# Minibinder design review: biotin carboxyl carrier protein

The target is the biotin carboxyl carrier protein of acetyl-CoA carboxylase from Lactobacillaceae.

Target sequence: MEIDRIKKLIKLLNDSDLSHLEVEDKSGHIVLEKQISNVPPATAPVEAKTFEPEKTAKKVIKAPFVGTFYTSEQPDKAPLVKAGDKVEKDQVVGIIEAMKMMNEIKSDLSGTIDKVLVTNGDAVEYDQPLFTLKD

Starting binder: GPPRYRVDVIDEDGDRAWAIAYPNNPGHDRLYYNLLYYILLMLMAMNLEEALRRARGDKKLRKRLKKKIKKTRRKMRKAAKEHKKIEREIANQ

This is the structural model for those sequences.
């Protein structure tokens, strides 16, 4: 990753209220964090994220932002997933178009799709359930 | 936990890129998604500019890359204008 790329990302992080910015493209992977007054790395050990993994017990894949939901990457293609399909962690299960960008919705969980809660072309809101998974 | 914002894109060549951010002021989702979009466009423009520098002597490729760079920069300007618009909307709330 070129030093100029890193400098521009640092500037954007510093000019924003972001505490963490992680990017990846074909040129590389960069993770930047902004230190906020020596906050103890409570994020590391105490966050033992295992304390909250059961929020995934809702077994729901939600919209990451407002936009238009699509079942496939192309308008005339079969849906990426449907009820009864098995999905793996990080598998693309849908698309949201927002601000003229297509964003892939990836499953946080491995499992079997129980219900698809939205229809191709539906407007969706932040945090709106899109898919349910079977236990 | 703080809300996580993620945007993924696939460019015309099939190359993937993504960005993830944790903002300190959750609830301004449009602002943060637009910021991530701008960041990804900036990285794409930088990758295209590097490719243009490497494409010495290939007039056809250089012309194609210049068009892509111009298109990407136009999208960057639009995202920057959208950022300002969103900021004004938040300030008026």
């Amino acid at each position: 990753m070129e030093i100029d790329r890193i400098k521009k990302l640092i500037k954007l992080l510093n000019d924003s209220d972001l505490s963490h910015l992680e990017v990846e493209d074909k040129s590389g992977h960069i993770v930047l964090e902004k230190q906020i007054s020596n906050v103890p790395p409570a994020t590391a050990p105490v966050e033992a994220k295992t304390f909250e993994p059961e929020k995934t017990a809702k077994k729901v894949i939600k919209a990451p932002f407002v936009g238009t939901f699509y079942t496939s990457e192309q308008p005339d293609k079969a849906p990426l997933v449907k009820a009864g399909d098995k999905v793996e962690k990080d598998q693309v299960v849908g698309i949201i178009e927002a601000m003229k960008m297509m964003n892939e919705i990836k499953s946080d969980l491995s499992g079997t799709i129980d219900k698809v809660l939205v229809t191709n072309g539906d407007a969706v809101e932040y945090d709106q359930p899109l898919f349910t998974l079977k236990d | 936990g703080p809300p996580r914002y993620r945007v993924d894109v696939i460019d015309e060549d099939g190359d993937r890129a993504w960005a993830i951010a944790y903002p300190n002021n959750p609830g301004h989702d449009r602002l943060y998604y637009n910021l991530l979009y701008y960041i990804l466009l900036m990285l794409m423009a930088m990758n295209l500019e590097e490719a243009l520098r490497r494409a010495r002597g290939d007039k056809k490729l250089r012309k194609r890359l210049k068009k892509k760079i111009k298109k990407t920069r136009r999208k960057m300007r639009k995202a920057a204008k959208e950022h300002k618009k969103i900021e004004r909307e938040i300030a008026n709330q």

All structures and outcomes here are computed predictions, not laboratory measurements.

## 1. P23->A

Binder P23 sits in the loop after strand 2, grazing target D17 and L18. With alanine there, predicted binding is stronger, and this mutant becomes the parent.

A23 rests against target L18. The binder also shifts, separating its V9 from target M101 and its R16 from both the salt bridge with target E104 and the like charge of target K106. Removing proline's backbone constraint may let the loop settle more comfortably.

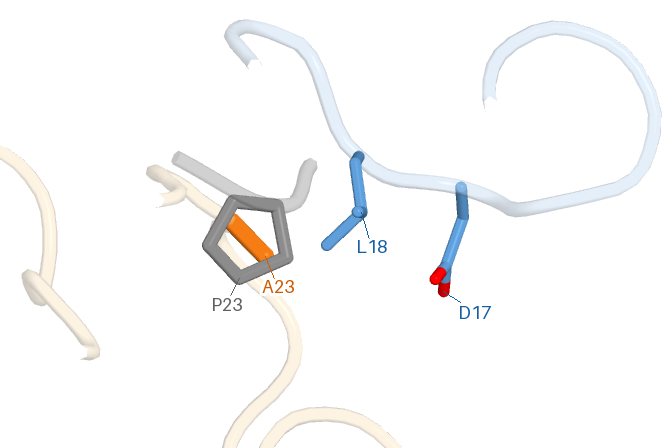
P23->A beside target D17 and L18, with the old side chain gray, the new one orange and target residues blue. Only one of the repeated predictions is pictured each time, with dashes for its possible hydrogen bonds; a bond that most other predictions lack is treated as absent in the text.

## 2. I10->Y/A19->W

Binder I10, on strand 1, has no consistent partner in the parent, while A19, on strand 2, lightly touches target E22 and V23. Predicted affinity is far lower, and the parent stays.

No reliable binding arrangement emerges. Tryptophan may crowd the pairing between binder and target strands, but its effect cannot be separated from the tyrosine's.

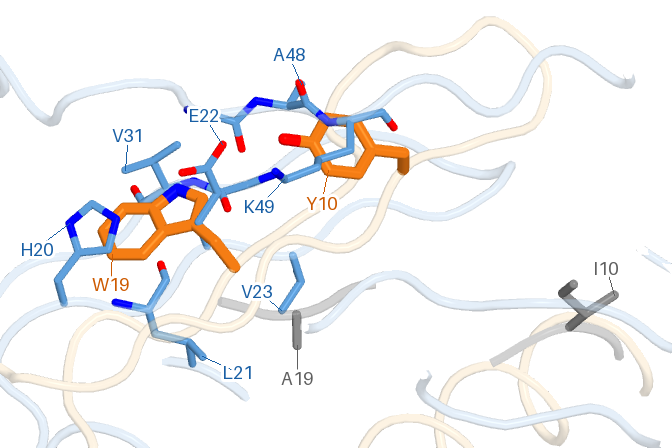
I10->Y/A19->W laid onto the parent's pose, with target residues including H20 to V23 and E47 to K49.

## 3. N25->R

Binder loop residue N25 makes only marginal contact with target D17. Predicted binding is about the same with arginine, so the mutation is not kept.

R25 forms a salt bridge with target D17, and a shift brings binder L43 against target L9. The charge pair may only just repay the cost of desolvating and ordering a flexible side chain.

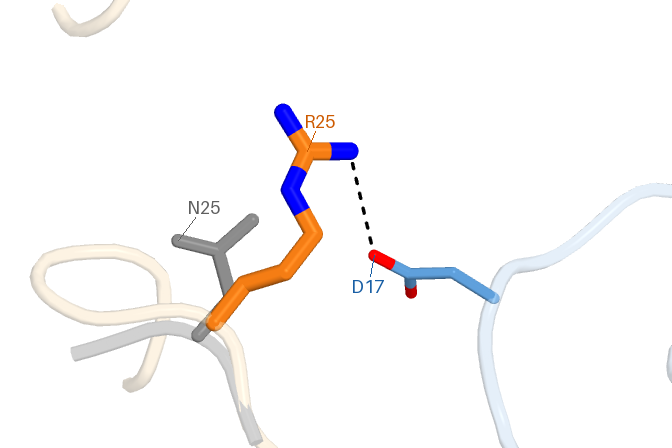
N25->R with target D17.

## 4. A23->E/Y32->W

Binder A23 lies against target L18. Binder Y32, on helix 1, contacts target D17 and L18 and hydrogen-bonds to D17. The pair is predicted to destabilize the complex and is dropped.

E23 only skims the target. W32 covers target S16 to L18 without tyrosine's hydrogen bond, and binder L35 leaves target L18. Either the missing hydroxyl or a new negative charge near target D17 could be responsible.

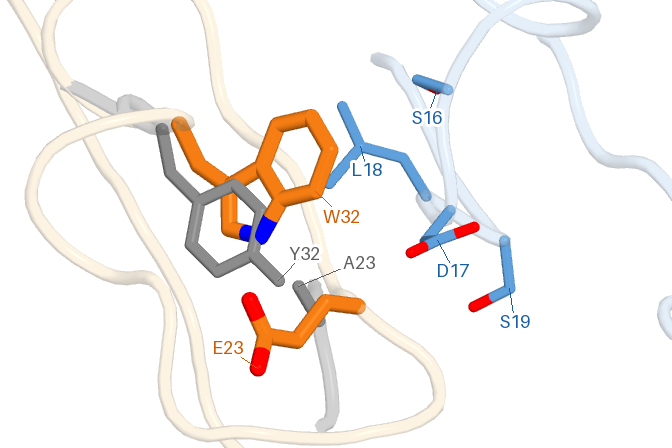
A23->E/Y32->W with target S16, D17, L18 and S19.

## 5. E82->K

Binder E82, on helix 2, has no persistent target contact. Reversing its charge leaves predicted affinity essentially unchanged, and the parent is retained.

The binder moves, but K82 merely brushes target M99, probably too peripheral a contact to matter.

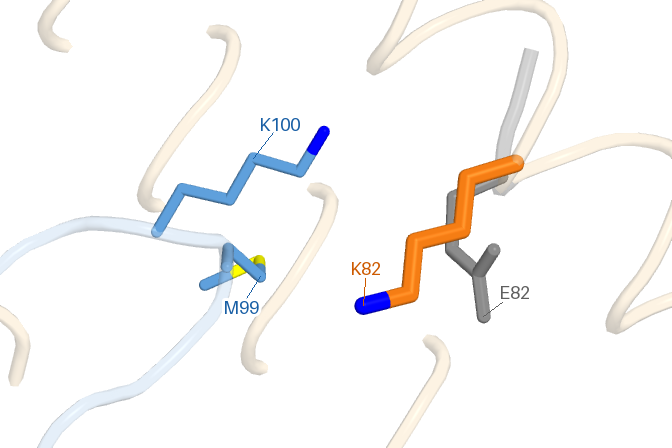
E82->K with target M99 and K100.

## 6. I20->V/A23->E

Binder I20, on strand 2, pairs its backbone with target E22, and binder A23 contacts target L18. The modelled interaction gets weaker, so neither mutation is carried forward.

V20 keeps the backbone bond and adds packing against target E22. E23 retains target L18 and hydrogen-bonds to target S19, but binder Y22 loses its backbone pairing with S19. Since mutant 4 also carries E23, suspicion falls on glutamate in this loop, although neither mutant isolates it.

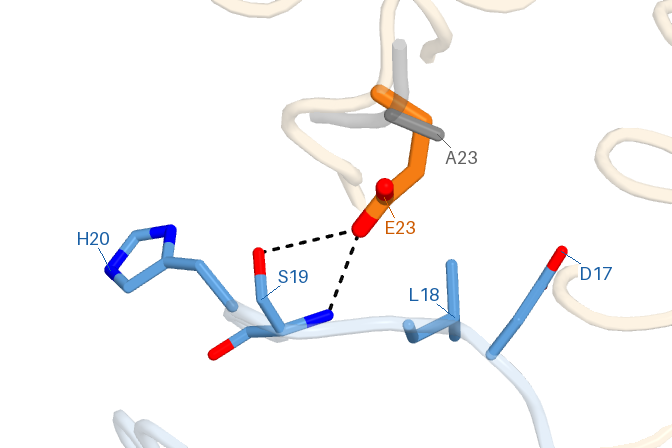
A23->E with target D17, L18, S19 and H20.

## 7. H28->G

Binder H28, in the loop before helix 1, just reaches target D17. Removing the side chain makes little difference to predicted binding, and the parent stands.

G28 has no regular partner, while a shift places binder Y33 against target Y126. The histidine appears to contribute little.

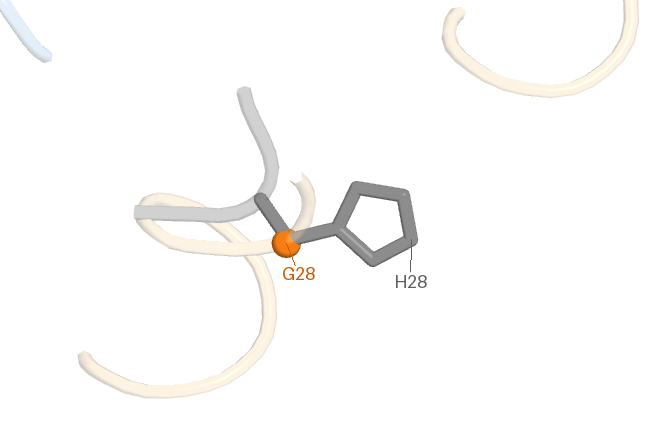
H28->G, with no target residue close enough to be drawn.

## 8. R6->D/L43->Y

Binder R6, on strand 1, grazes target T68, Y70 and G121. Binder L43, on helix 1, nestles against target R5 and V23. This mutant's predicted binding is much weaker, and it is discarded.

The binder cannot be placed with confidence, so there are no new contacts to interpret. Tyrosine may be too large for the leucine's site, or the charge reversal may disturb strand 1.

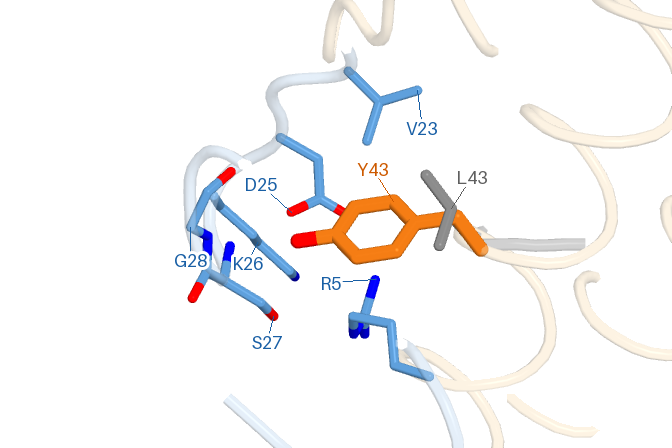
L43->Y laid onto the parent's pose, with target R5, V23 and D25 to G28.

## 9. R4->K/A23->V

Binder R4, on strand 1, has a glancing contact with target E47, and binder A23 leans on target L18. The modelled interaction holds about level, and the parent is unchanged.

K4 finds no steady partner. V23 loosens from target L18, while binder N24 and N25 gain backbone hydrogen bonds with target D17, possibly in compensation. Position 23 seems to tolerate another small, nonpolar residue.

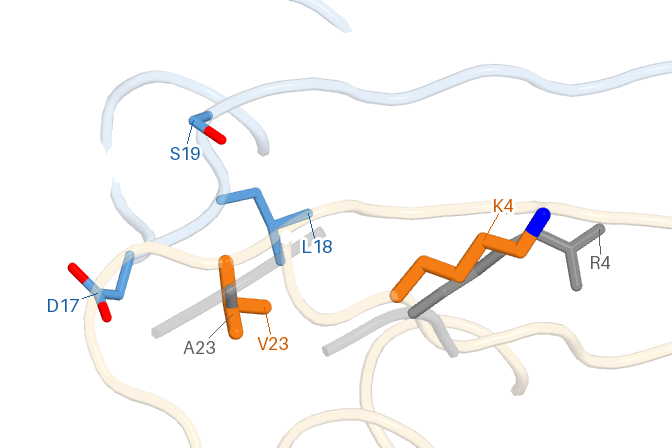
R4->K/A23->V with target D17, L18 and S19.

## 10. L43->I

Binder L43 contacts target R5 and V23 from helix 1. Swapping in its isomer lowers predicted affinity, so leucine stays.

I43 keeps those partners and adds target L9 and D25, but the binder shifts and its N47 loses both packing with target K26 and a hydrogen bond to target S27. Branching close to the backbone may seat the helix less well. A residue can gain contacts while its neighbor one turn away loses them.

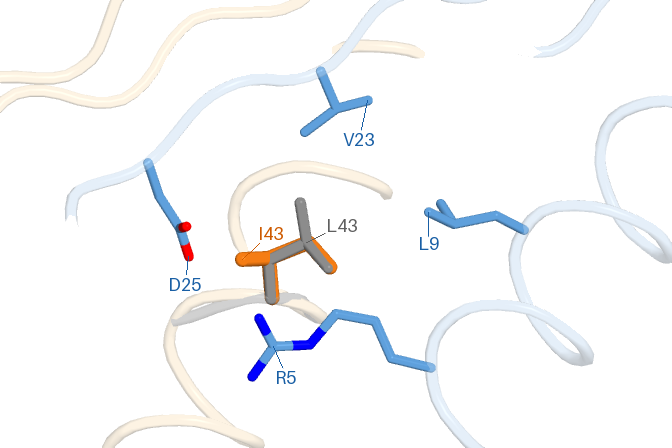
L43->I with target R5, L9, V23 and D25.

## 11. I20->R

Binder I20 engages target E22 through the backbone. Arginine is predicted to neither stabilize nor destabilize the complex appreciably, and is not adopted.

R20 preserves that bond and adds packing and a salt bridge with target E22. Meanwhile, binder D15 loses its salt bridge with target K26, so gain and loss may cancel.

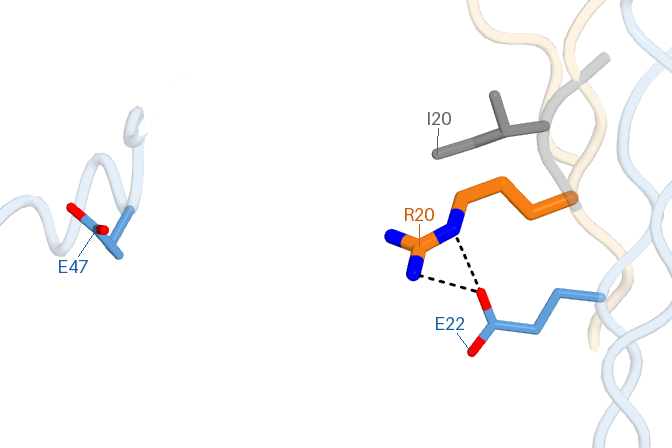
I20->R with target E22 and E47.

## 12. I10->E/D29->S

Neither binder I10, on strand 1, nor D29, at the start of helix 1, has a consistent target contact. Predicted binding is far stronger, and both mutations enter the parent.

The binder repositions. E10 makes a backbone hydrogen bond with target M99 and lies against target K100 and M101, while S29 hydrogen-bonds to the backbone of target K106 and D108. Binder R4 and Y5 also engage target K106 and D90, respectively.

Glutamate may suit the positive charge of target K100, and a small, neutral serine may approach target D108 where aspartate would be repelled. Either mutation, or both, could drive the gain.

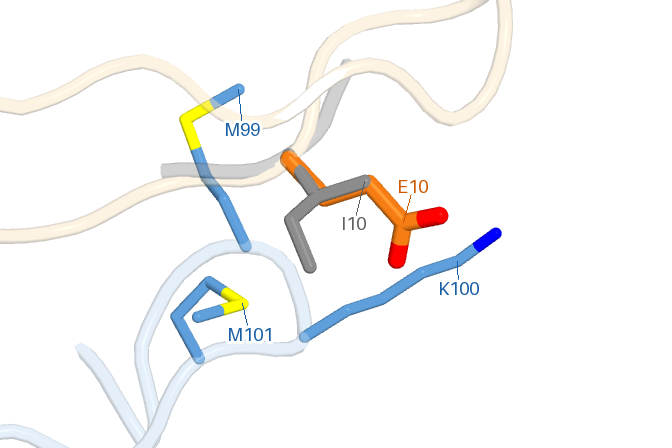
I10->E with target M99, K100 and M101.

## 13. D15->Q/R30->Q

Binder D15, on strand 2, lightly touches target K26. Binder R30, on helix 1, forms salt bridges with target D108 and D127 and lies against target P64 and the like-charged K62. The modelled interaction gets much weaker, and the parent remains.

Q15 still grazes target K26, whereas Q30 keeps only target P64. Binder Y5 and P26 also lose packing. The missing salt bridges are the likeliest cause, though R30->Q is not tested alone.

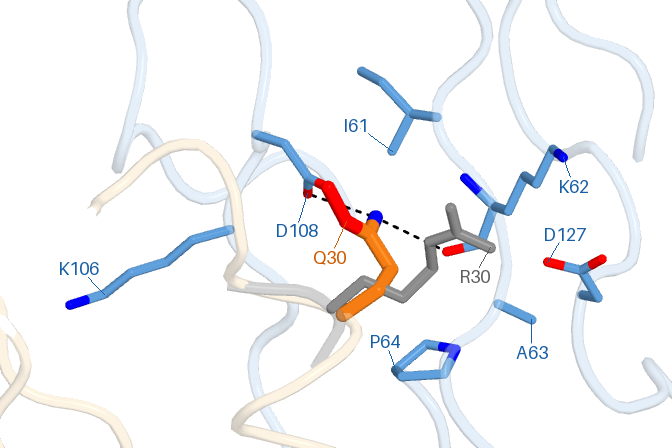
R30->Q with target residues including K62, P64, D108 and D127.

## 14. Y38->L/M44->F

On binder helix 1, Y38 contacts target L12 and M44 contacts target M99. Together the mutations are predicted to stabilize the complex, giving a new parent.

L38 has no steady target contact, and F44 stays against target M99. Binder W18 gains a hydrogen bond to target E24, but other contacts disappear, including the salt bridge from binder E89 to target K62. An aromatic ring may suit methionine's sulfur, but the contacts do not clearly explain the improvement.

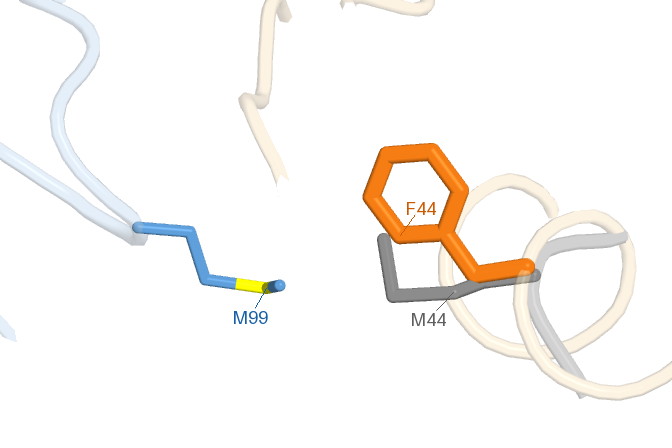
M44->F with target M99.

## 15. R4->Q/R16->V

Binder R4 makes a backbone hydrogen bond to target K106, and binder R16, on strand 2, rests on target M101. Predicted affinity scarcely moves, so both arginines stay.

Q4 preserves the bond, as expected for a backbone interaction, while V16 only brushes the target. Binder E10 gains a salt bridge with target K100, perhaps offsetting hydrogen bonds lost by binder W18 and Y22.

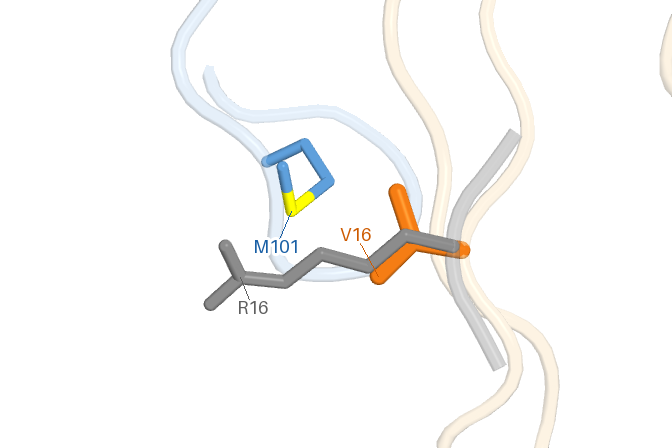
R16->V with target M101.

## 16. V7->S/R30->Q

Binder V7, on strand 1, sits against target F65. Binder R30 contacts target K62 and P64 and forms a salt bridge with target D127. Predicted affinity is far lower, and the parent is kept.

Neither new residue holds a target contact. The binder shifts, its R4 and Y5 leaving target K106 and its D8 losing packing with target M101, despite some new packing along helix 1. Together with mutant 13, this suggests that R30 is an anchor, although losing valine's hydrophobic contact may also matter.

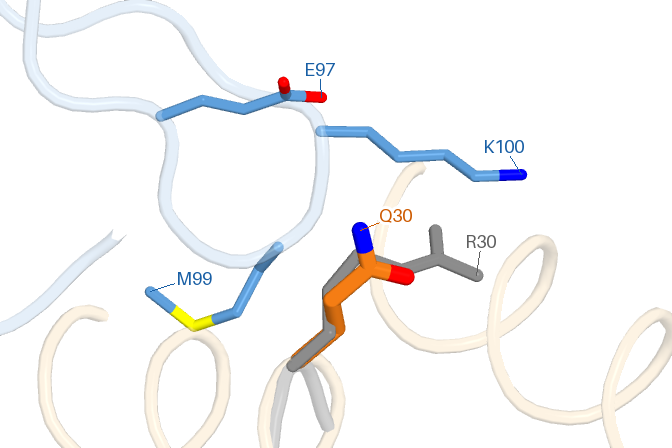
R30->Q with target E97, M99 and K100.

## The final design

The best design is mutant 14, which carries I10->E/P23->A/D29->S/Y38->L/M44->F. Its predicted binding is far stronger than the starting binder's, and its interface is modelled with confidence.

Final binder: GPPRYRVDVEDEDGDRAWAIAYANNPGHSRLYYNLLYLILLMLFAMNLEEALRRARGDKKLRKRLKKKIKKTRRKMRKAAKEHKKIEREIANQ

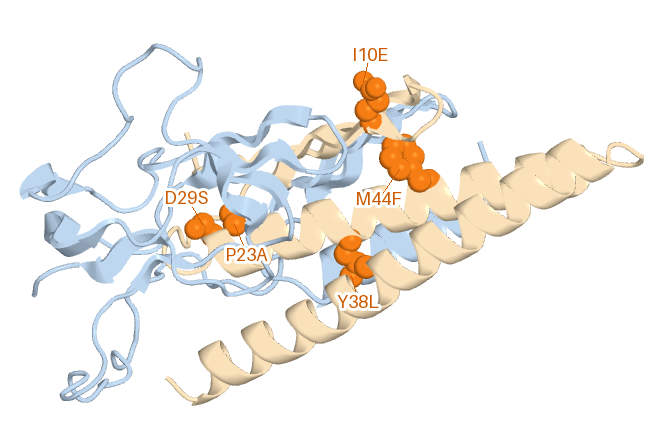
The final complex, with the target pale blue, the binder pale orange and side chains that differ from the start as orange spheres.

## What this target wants from a binder

The predictions favor a strand that pairs with target S19 to E24 through the backbones of binder W18, I20 and Y22. Alongside it, helix 1 presents nonpolar I39, M42, L43 and M46 to the target's N-terminal helix and adjoining strand. Polar groups flank this patch: binder Y32 bonds to target D17, and binder N47 to target R5, D25 and S27.

They also favor engaging the target's C-terminal region. The largest gain comes from combining binder E10, beside target M99 to M101, with a small hydrogen-bonding serine at binder position 29. Binder position 30 appears to need a positive side chain that reaches target D127. Hydrophobic binder V7, Y33, Y37, L41 and F44 cover target F65 and M99, and a small, nonpolar residue suits binder position 23.

Among binder mutations, the predictions argue against L43->I and, on evidence from paired mutations only, against glutamate at 23, glutamine at 30 and large aromatics at 10, 19 or 43. R6->D, V7->S and Y32->W carry the same caution. Adding salt bridges from binder position 20 or 25 brings no clear predicted benefit.